Designing a minibinder against a DUF753 domain-containing protein

How does a small helical protein cover a greasy surface while also satisfying the polar groups in and around it? That is the problem posed by this site on a DUF753 domain-containing protein from Bdelloidea, where a largely hydrophobic helical face meets strands and loops. All structures and binding effects described here come from computation, and none has been measured.

Target sequence: MCLASASAGWCYQCDSRNPRCGMQIDQTIGIDKTPCNGQCYTYLRKNILYRGCSWEHGFMTAQTTFTAVYEKDGLWLFCDTPLCNSNAAPIMDEILLSILNNP

Starting binder, 66 residues: NSMSFMELAREALDFAKELIKKNSKISKKELYEKLKEKFKDYAEDVLVKALFASAAKIVKKLARQQ

Predicted starting complex, target first:
């Protein structure tokens, strides 16, 4: 039995082609939110940063927060609280640490 | 051909490491500005600026640990 502790409840759902959906979401006008029974994510593929709910992309098993996952040709970070995917700065650190650890 | 984001990240780290070897007292701000100058064709993108800021931070941190 999985009690509700793994569900974020709500996530920002947008991508960085919207200037308000960049590194930090400061203003929510024009930013969609989605109900989420899974985790919120930030996901960098090519030059676009995506935000949304993990279940939308088949991540049905909870991922460790702040730990990089390499899937679907990009890098994912996950978190478990409402609207936790507002700040994407950790993904840049994870990219660079990954490169340093695998020269 | 333009560099992918992952290729740019690797090139930025390599360049920042070279800069700190030549000038171990170089500031994080100067590293960031030098990264923008070196990779100016990419530097208007907000994600690239964030990448460069993170690269400057990490390289300075590593240099202090040496």
């Amino acid at each position: 039995m999985c009690l509700a502790s793994a569900s974020a409840g709500w996530c920002y759902q947008c991508d960085s082609r919207n200037p308000r959906c960049g590194m930090q979401i400061d203003q929510t006008i024009g930013i969609d939110k989605t109900p989420c029974n899974g985790q919120c994510y930030t996901y960098l593929r090519k030059n676009i940063l995506y935000r949304g709910c993990s279940w939308e992309h088949g991540f049905m098993t909870a991922q460790t927060t702040f730990t990089a996952v390499y899937e679907k040709d990009g890098l994912w970070l996950f978190c478990d609280t409402p609207l936790c995917n507002s700040n994407a700065a950790p993904i840049m650190d994870e990219i660079l640490l990954s490169i340093l650890n695998n020269p | 051909n333009s560099m992918s984001f992952m290729e740019l990240a690797r090139e930025a780290l390599d360049f920042a490491k070279e800069l700190i070897k030549k000038n171990s007292k170089i500031s994080k701000k100067e590293l960031y500005e030098k990264l923008k100058e070196k990779f100016k064709d990419y530097a208007e993108d907000v994600l690239v600026k964030a990448l460069f800021a993170s690269a400057a931070k990490i390289v300075k941190k590593l240099a202090r640990q040496q």

At the outset, binder helices 1 and 3 cover target M92, I95, L96, I99 and L100, while binder S54 and K57 engage target D93. Swaps always refer to the binder. Each variant is built on, and compared with, the best design so far, called the parent sequence.

Variant 1. What happens with F5W/A50E, a larger ring in helix 1 and an acid in helix 3? Result: the pair is expected to reduce affinity. W5 keeps target L44 and M92, trading I95 for N47. E50 meets target M23 and M92 as alanine did, but placing a charge between methionines may be costly. The parent sequence stays.

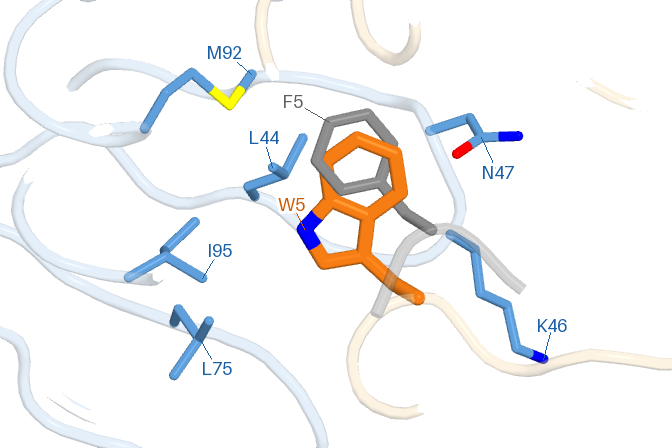
F5W near target L44, N47, M92 and I95, with the old side chain gray, the new one orange and target residues blue. Throughout, dashed lines are the polar contacts of just the one model drawn; a bond that most other predictions lack is treated as absent in the text.

Variant 2. How does the model receive A9G/K49R, in helices 1 and 3 respectively? Result: the swaps are predicted to be tolerated, with no clear gain, and are not kept. A9 only grazes target I95, L96 and I99, and glycine still grazes the last two, although binder M6 loses I95. Neither basic residue at 49 holds a lasting target contact.

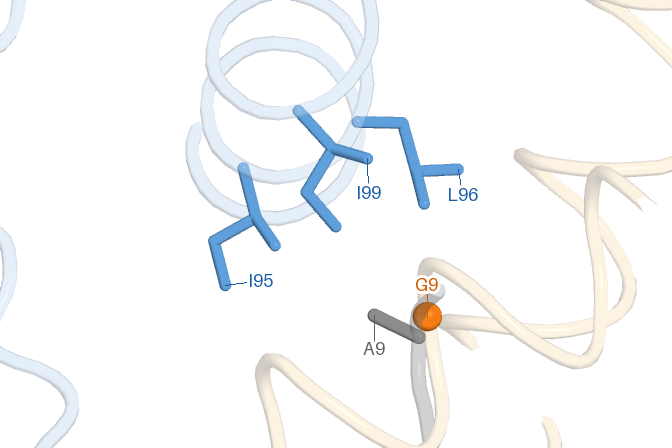
A9G beside target I95, L96 and I99.

Variant 3. What comes of L47W/I58W, two tryptophans on helix 3? Result: the variant underperforms badly in silico and is dropped. L47 nestles among target M23, N47, I48, L49 and M92, whereas W47 leaves N47 and I48 for S16 and G22. W58 keeps target L96 and L97 and adds a hydrogen bond to D93, yet binder A50 loses M92. The rings plausibly fit less well than the aliphatic chains.

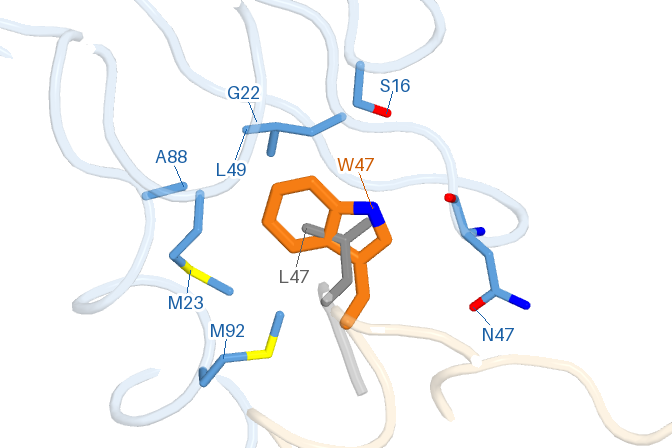
L47W among target S16, G22, M23, N47, L49 and M92.

Variant 4. And K17M/V46E, which removes a charge from helix 1 and adds one to helix 3? Result: this is expected to enhance affinity, and it becomes the parent sequence. V46 merely brushes target M23, while the longer glutamate lies against both G22 and M23. M17 gives up lysine's faint contact with target L100. Better reach to the loop may explain the gain, though neither swap is tested alone.

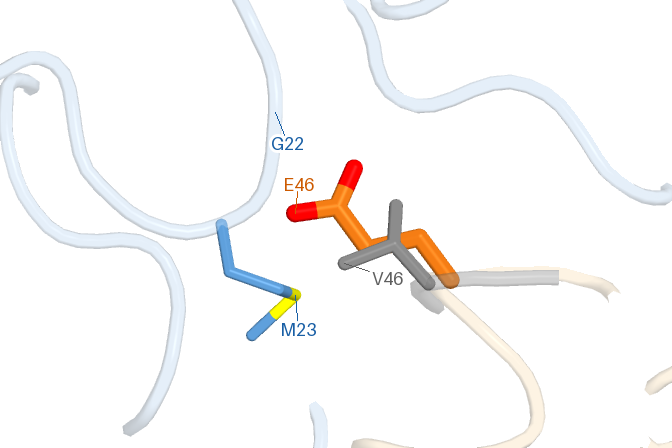
V46E beside target G22 and M23.

Variant 5. What about R10Y in helix 1 together with A50Y/L51W/A55M in helix 3? Result: the model finds this variant less likely to bind, so it is set aside. Y10 retains target I99, and M55 leans more firmly on L96. Y50 hydrogen-bonds to target D93, and W51 to the M92 backbone. However, binder S54 loses both M92 and its bond to D93, and F5 loses M92. The added bulk seems to displace existing contacts.

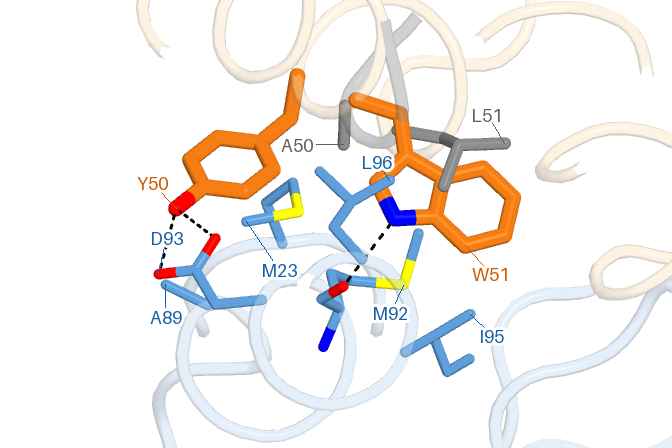
A50Y and L51W near target M23, A89, M92, D93, I95 and L96.

Variant 6. How does helix 3 respond to E46D/L47P/K57L/I58V? Result: the combination is predicted to be severely damaging and is discarded. D46 bonds to the backbone of target M23, but P47 abandons I48, L49 and M92. L57 cannot form lysine's salt bridge with target D93, and V58 hardly reaches L96. Binder S54 loses its D93 bond too, so the loss probably has several sources.

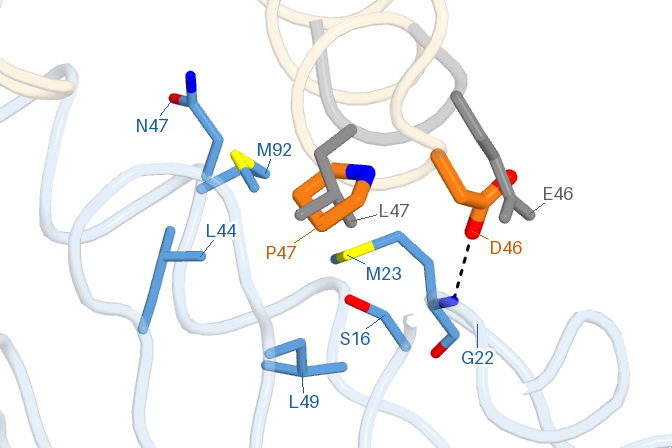
L47P and E46D near target S16, G22, M23, L44, L49 and M92.

Variant 7. Where does R10V/S54I, with branched hydrophobes in helices 1 and 3, lead? Result: it underperforms the parent sequence in silico and is not kept. V10 still meets target I99. I54 touches target M92, D93 and L96 but lacks serine's hydroxyl, which may leave the D93 carboxylate less well satisfied. Binder E46, A50 and L62 also lose their contacts with target M23, M92 and L100, respectively.

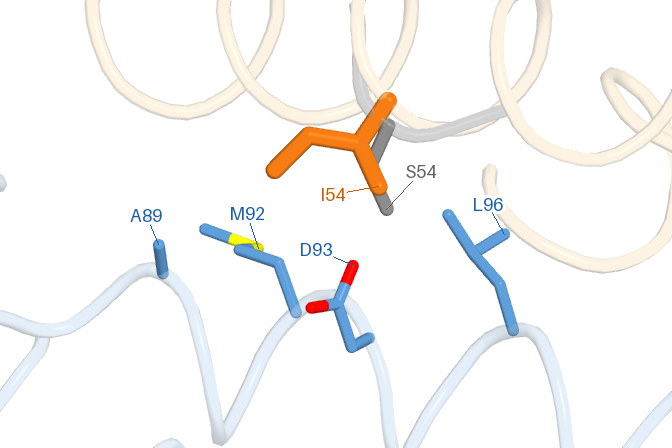
S54I facing target A89, M92, D93 and L96.

Variant 8. What does D45L/L47W do at the start of helix 3 and the loop before it? Result: it is expected to reduce affinity sharply, leaving the parent sequence in place. L45 reaches target N47, a contact aspartate lacks. W47 keeps target M92 and bonds to the K46 backbone, but forfeits M23, I48 and L49. Tryptophan again appears unable to occupy leucine's niche.

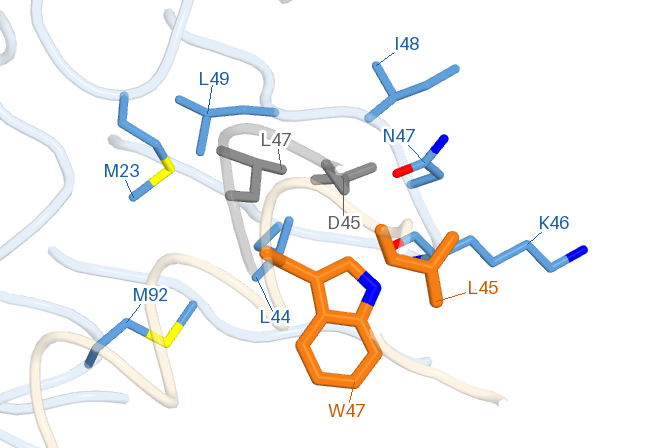
L47W and D45L near target M23, L44, K46, N47, I48, L49 and M92.

Variant 9. And the beta-branched pair E46I/L47V, on helix 3? Result: by the model, the variant is less likely to bind, and it is dropped. I46 only skims the target's loop at S16, P19 and G22. V47 touches target N47 in place of M23, I48, L49 and M92, suggesting that valine is too short. Binder D45 gains a hydrogen bond to target N47, evidently without compensating.

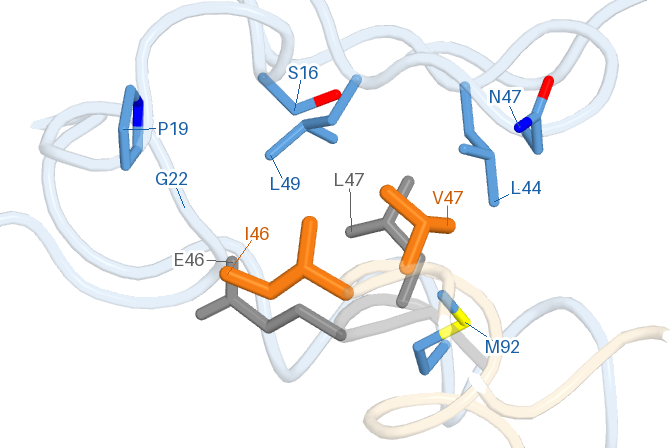
L47V and E46I near target S16, P19, G22, N47, L49 and M92.

Variant 10. What follows from S54W/A55L, in the middle of helix 3? Result: a large drop in affinity is predicted, so neither swap is kept. W54 covers target M92, D93 and L96 without serine's hydrogen bond, and L55 finds no stable partner. Binder L13, E46 and L47 lose target L100, M23 and M92, respectively, as though central bulk were prying the surfaces apart.

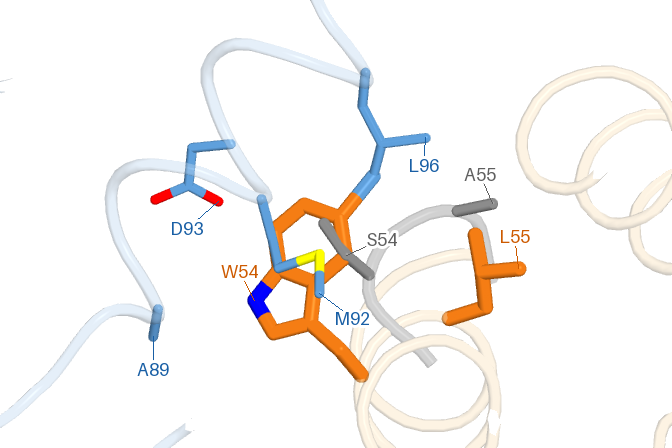
S54W and A55L near target A89, M92, D93 and L96.

Variant 11. How does F5L/A9G/A50G/K57R, spread across both contact helices, compare? Result: it outperforms in silico and becomes the parent sequence. L5 gives up phenylalanine's contacts with target K46 and M92, but keeps L44 and forms a backbone hydrogen bond with N47. Both glycines touch the target only lightly. R57 preserves the salt bridge to target D93, which binder I58 now also contacts, while E46 loses M23. Smaller side chains may allow closer seating, but no single swap can be credited.

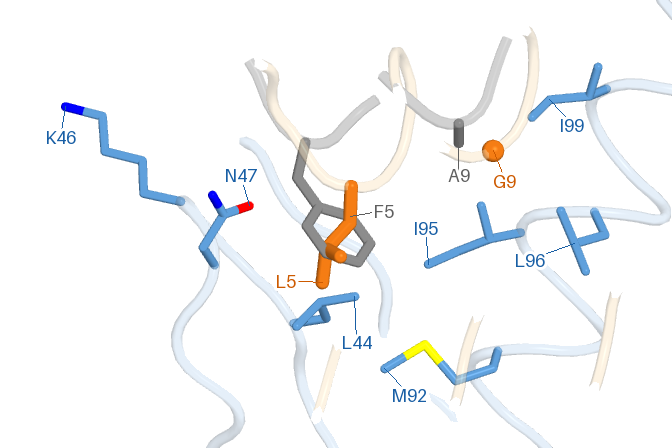
F5L and A9G near target L44, N47, M92, I95, L96 and I99.

Variant 12. What of L5P/M6K in helix 1 combined with L47E/S54D in helix 3? Result: the set is predicted to be highly damaging and is discarded. The model cannot place this binder reliably, so only the old contacts can guide us. K6 and E47 put charges where hydrophobes met target I95, I99, L49 and M92. D54 may repel target D93, and proline lacks the amide hydrogen that a backbone bond to N47 could require.

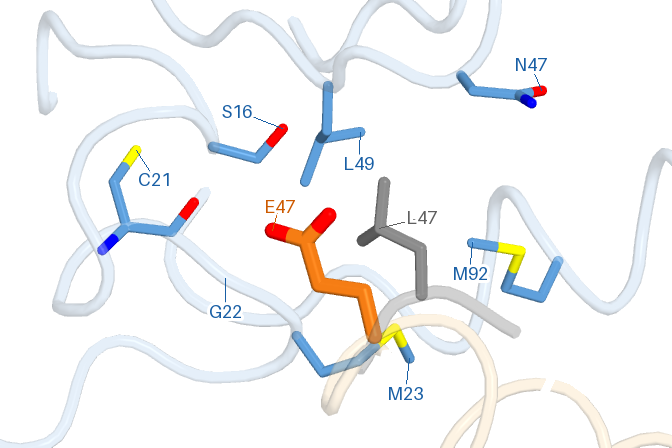
L47E laid onto the parent sequence's pose, near target M23, N47, L49 and M92.

Variant 13. What is the effect of R10E/I58K, an acid in helix 1 and a base in helix 3? Result: lower affinity is expected, and the parent sequence stands. E10 still rests against target I99. K58 leaves target D93 and L96 for L100 and forms no salt bridge. Losing isoleucine's cover over L96 is a plausible cost, though the charge reversal at 10 may contribute.

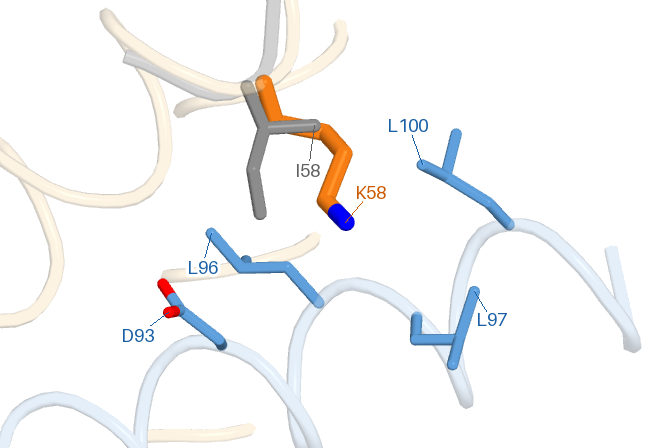
I58K near target D93, L96, L97 and L100.

Variant 14. Does anything change with M17F/K40G, in helix 1 and a loop? Result: the variant performs about as well in silico and is not adopted. F17 makes fuller contact with target L100 than methionine does, while position 40 stays clear of the target. Binder L47 loses target I48, perhaps offsetting any benefit.

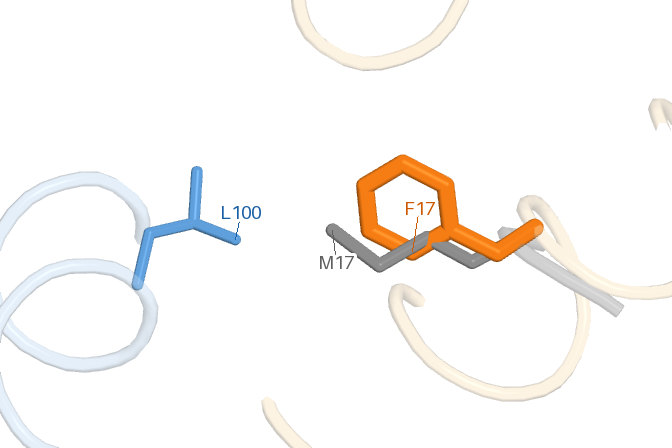
M17F beside target L100.

Variant 15. How about G9Y in helix 1 with S54L/A55L/R57S in helix 3? Result: the model rates this far less likely to bind, and it is dropped. No trustworthy arrangement of the complex emerges. The swaps remove the hydroxyl and the positive charge that engaged target D93, and add bulk at 9 and 55 beside target L96. Either could be responsible.

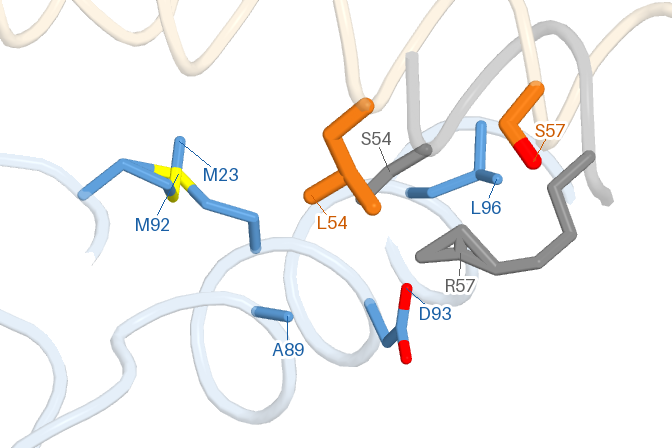
S54L and R57S near target M92, D93 and L96.

Variant 16. And S54V/A55F, again in the middle of helix 3? Result: it underperforms by a wide margin in silico and is not kept. V54 touches target M92 and D93 but cannot replace serine's hydrogen bond. F55 reaches target I95 and L96, yet the binder shifts and its L51 loses L96. The ring seems to win contact at the expense of the overall fit.

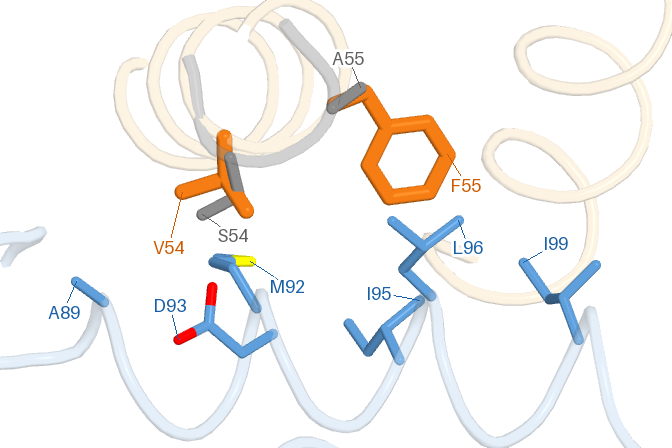
S54V and A55F near target M92, D93, I95 and L96.

Variant 17. What do the conservative swaps L5V/K49R, in helices 1 and 3, bring? Result: they are predicted to be advantageous, giving a new parent sequence. V5 keeps leucine's contacts with target L44 and N47, including the backbone bond, and R49 has no lasting target partner. The visible change is at binder E46, which now lies against target G22 and M23 and bonds to the M23 backbone. That may explain the gain, though the contacts do not show how the swaps cause it.

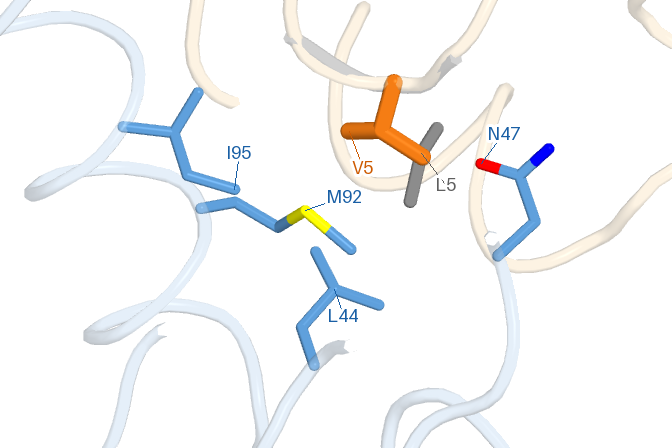
L5V near target L44, N47, M92 and I95.

Variant 18. How does V5L/M6F/D41E/E46D fare, spanning helix 1, a loop and helix 3? Result: the swaps are predicted to be tolerated, without clear benefit, so the parent sequence stays. L5 and F6 preserve the contacts with target L44, N47 and I95, and E41 remains off the interface. D46 keeps the bond to the target M23 backbone but loses G22. Binder L47 gains target G22 while losing I48, and M3 adds a backbone bond to N47.

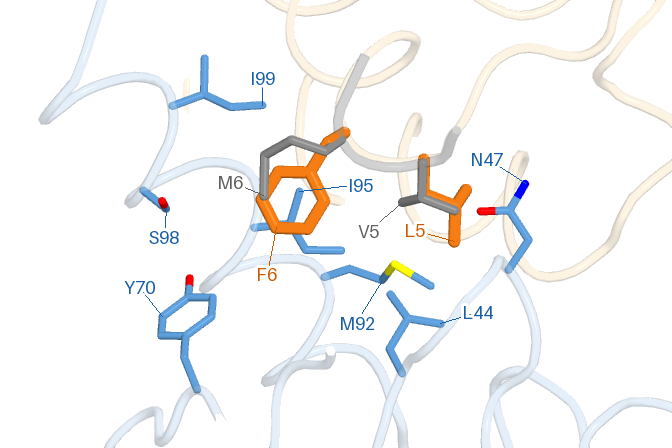
V5L and M6F near target L44, N47, M92, I95 and I99.

The best design overall is variant 17, which carries F5V/A9G/K17M/V46E/K49R/A50G/K57R. It far outperforms the start in silico, and its interface is predicted with confidence.

Final sequence: NSMSVMELGREALDFAMELIKKNSKISKKELYEKLKEKFKDYAEDELVRGLFASAARIVKKLARQQ

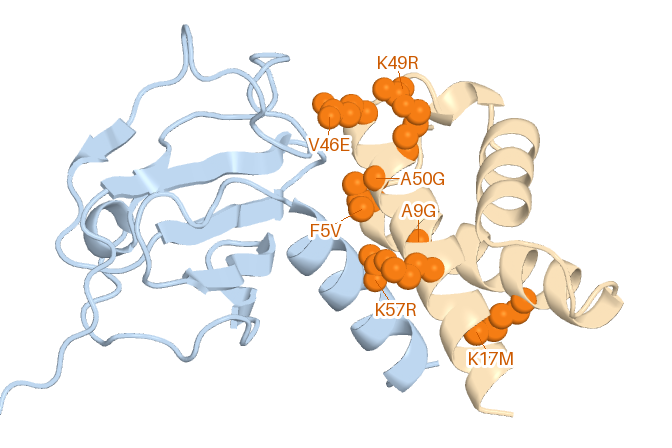
The final complex, with the target pale blue, the binder pale orange and side chains that differ from the start as orange spheres.

So what does this target want? The predictions favor moderately sized hydrophobes: binder L47 among target M23, I48, L49 and M92, and binder M6, L13, L51, I58 and L62 along the target's helical face. At position 5 they favor valine or leucine, beside target L44 and with a backbone bond to N47. R10 is worth retaining over target I99, although its contacts do not explain why. Target D93 is best served by serine at 54 and arginine or lysine at 57, and the target's M23 loop by an acidic side chain at 46.

The predictions also favor small residues at 9, 50 and 55. They argue against replacing L47 or S54, crowding helix 3 with large rings, or putting charges on hydrophobic patches. Because swaps always come in groups, these preferences are inferred from recurring patterns, the clearest being that extra contacts seem to be worth little when they displace a good existing fit.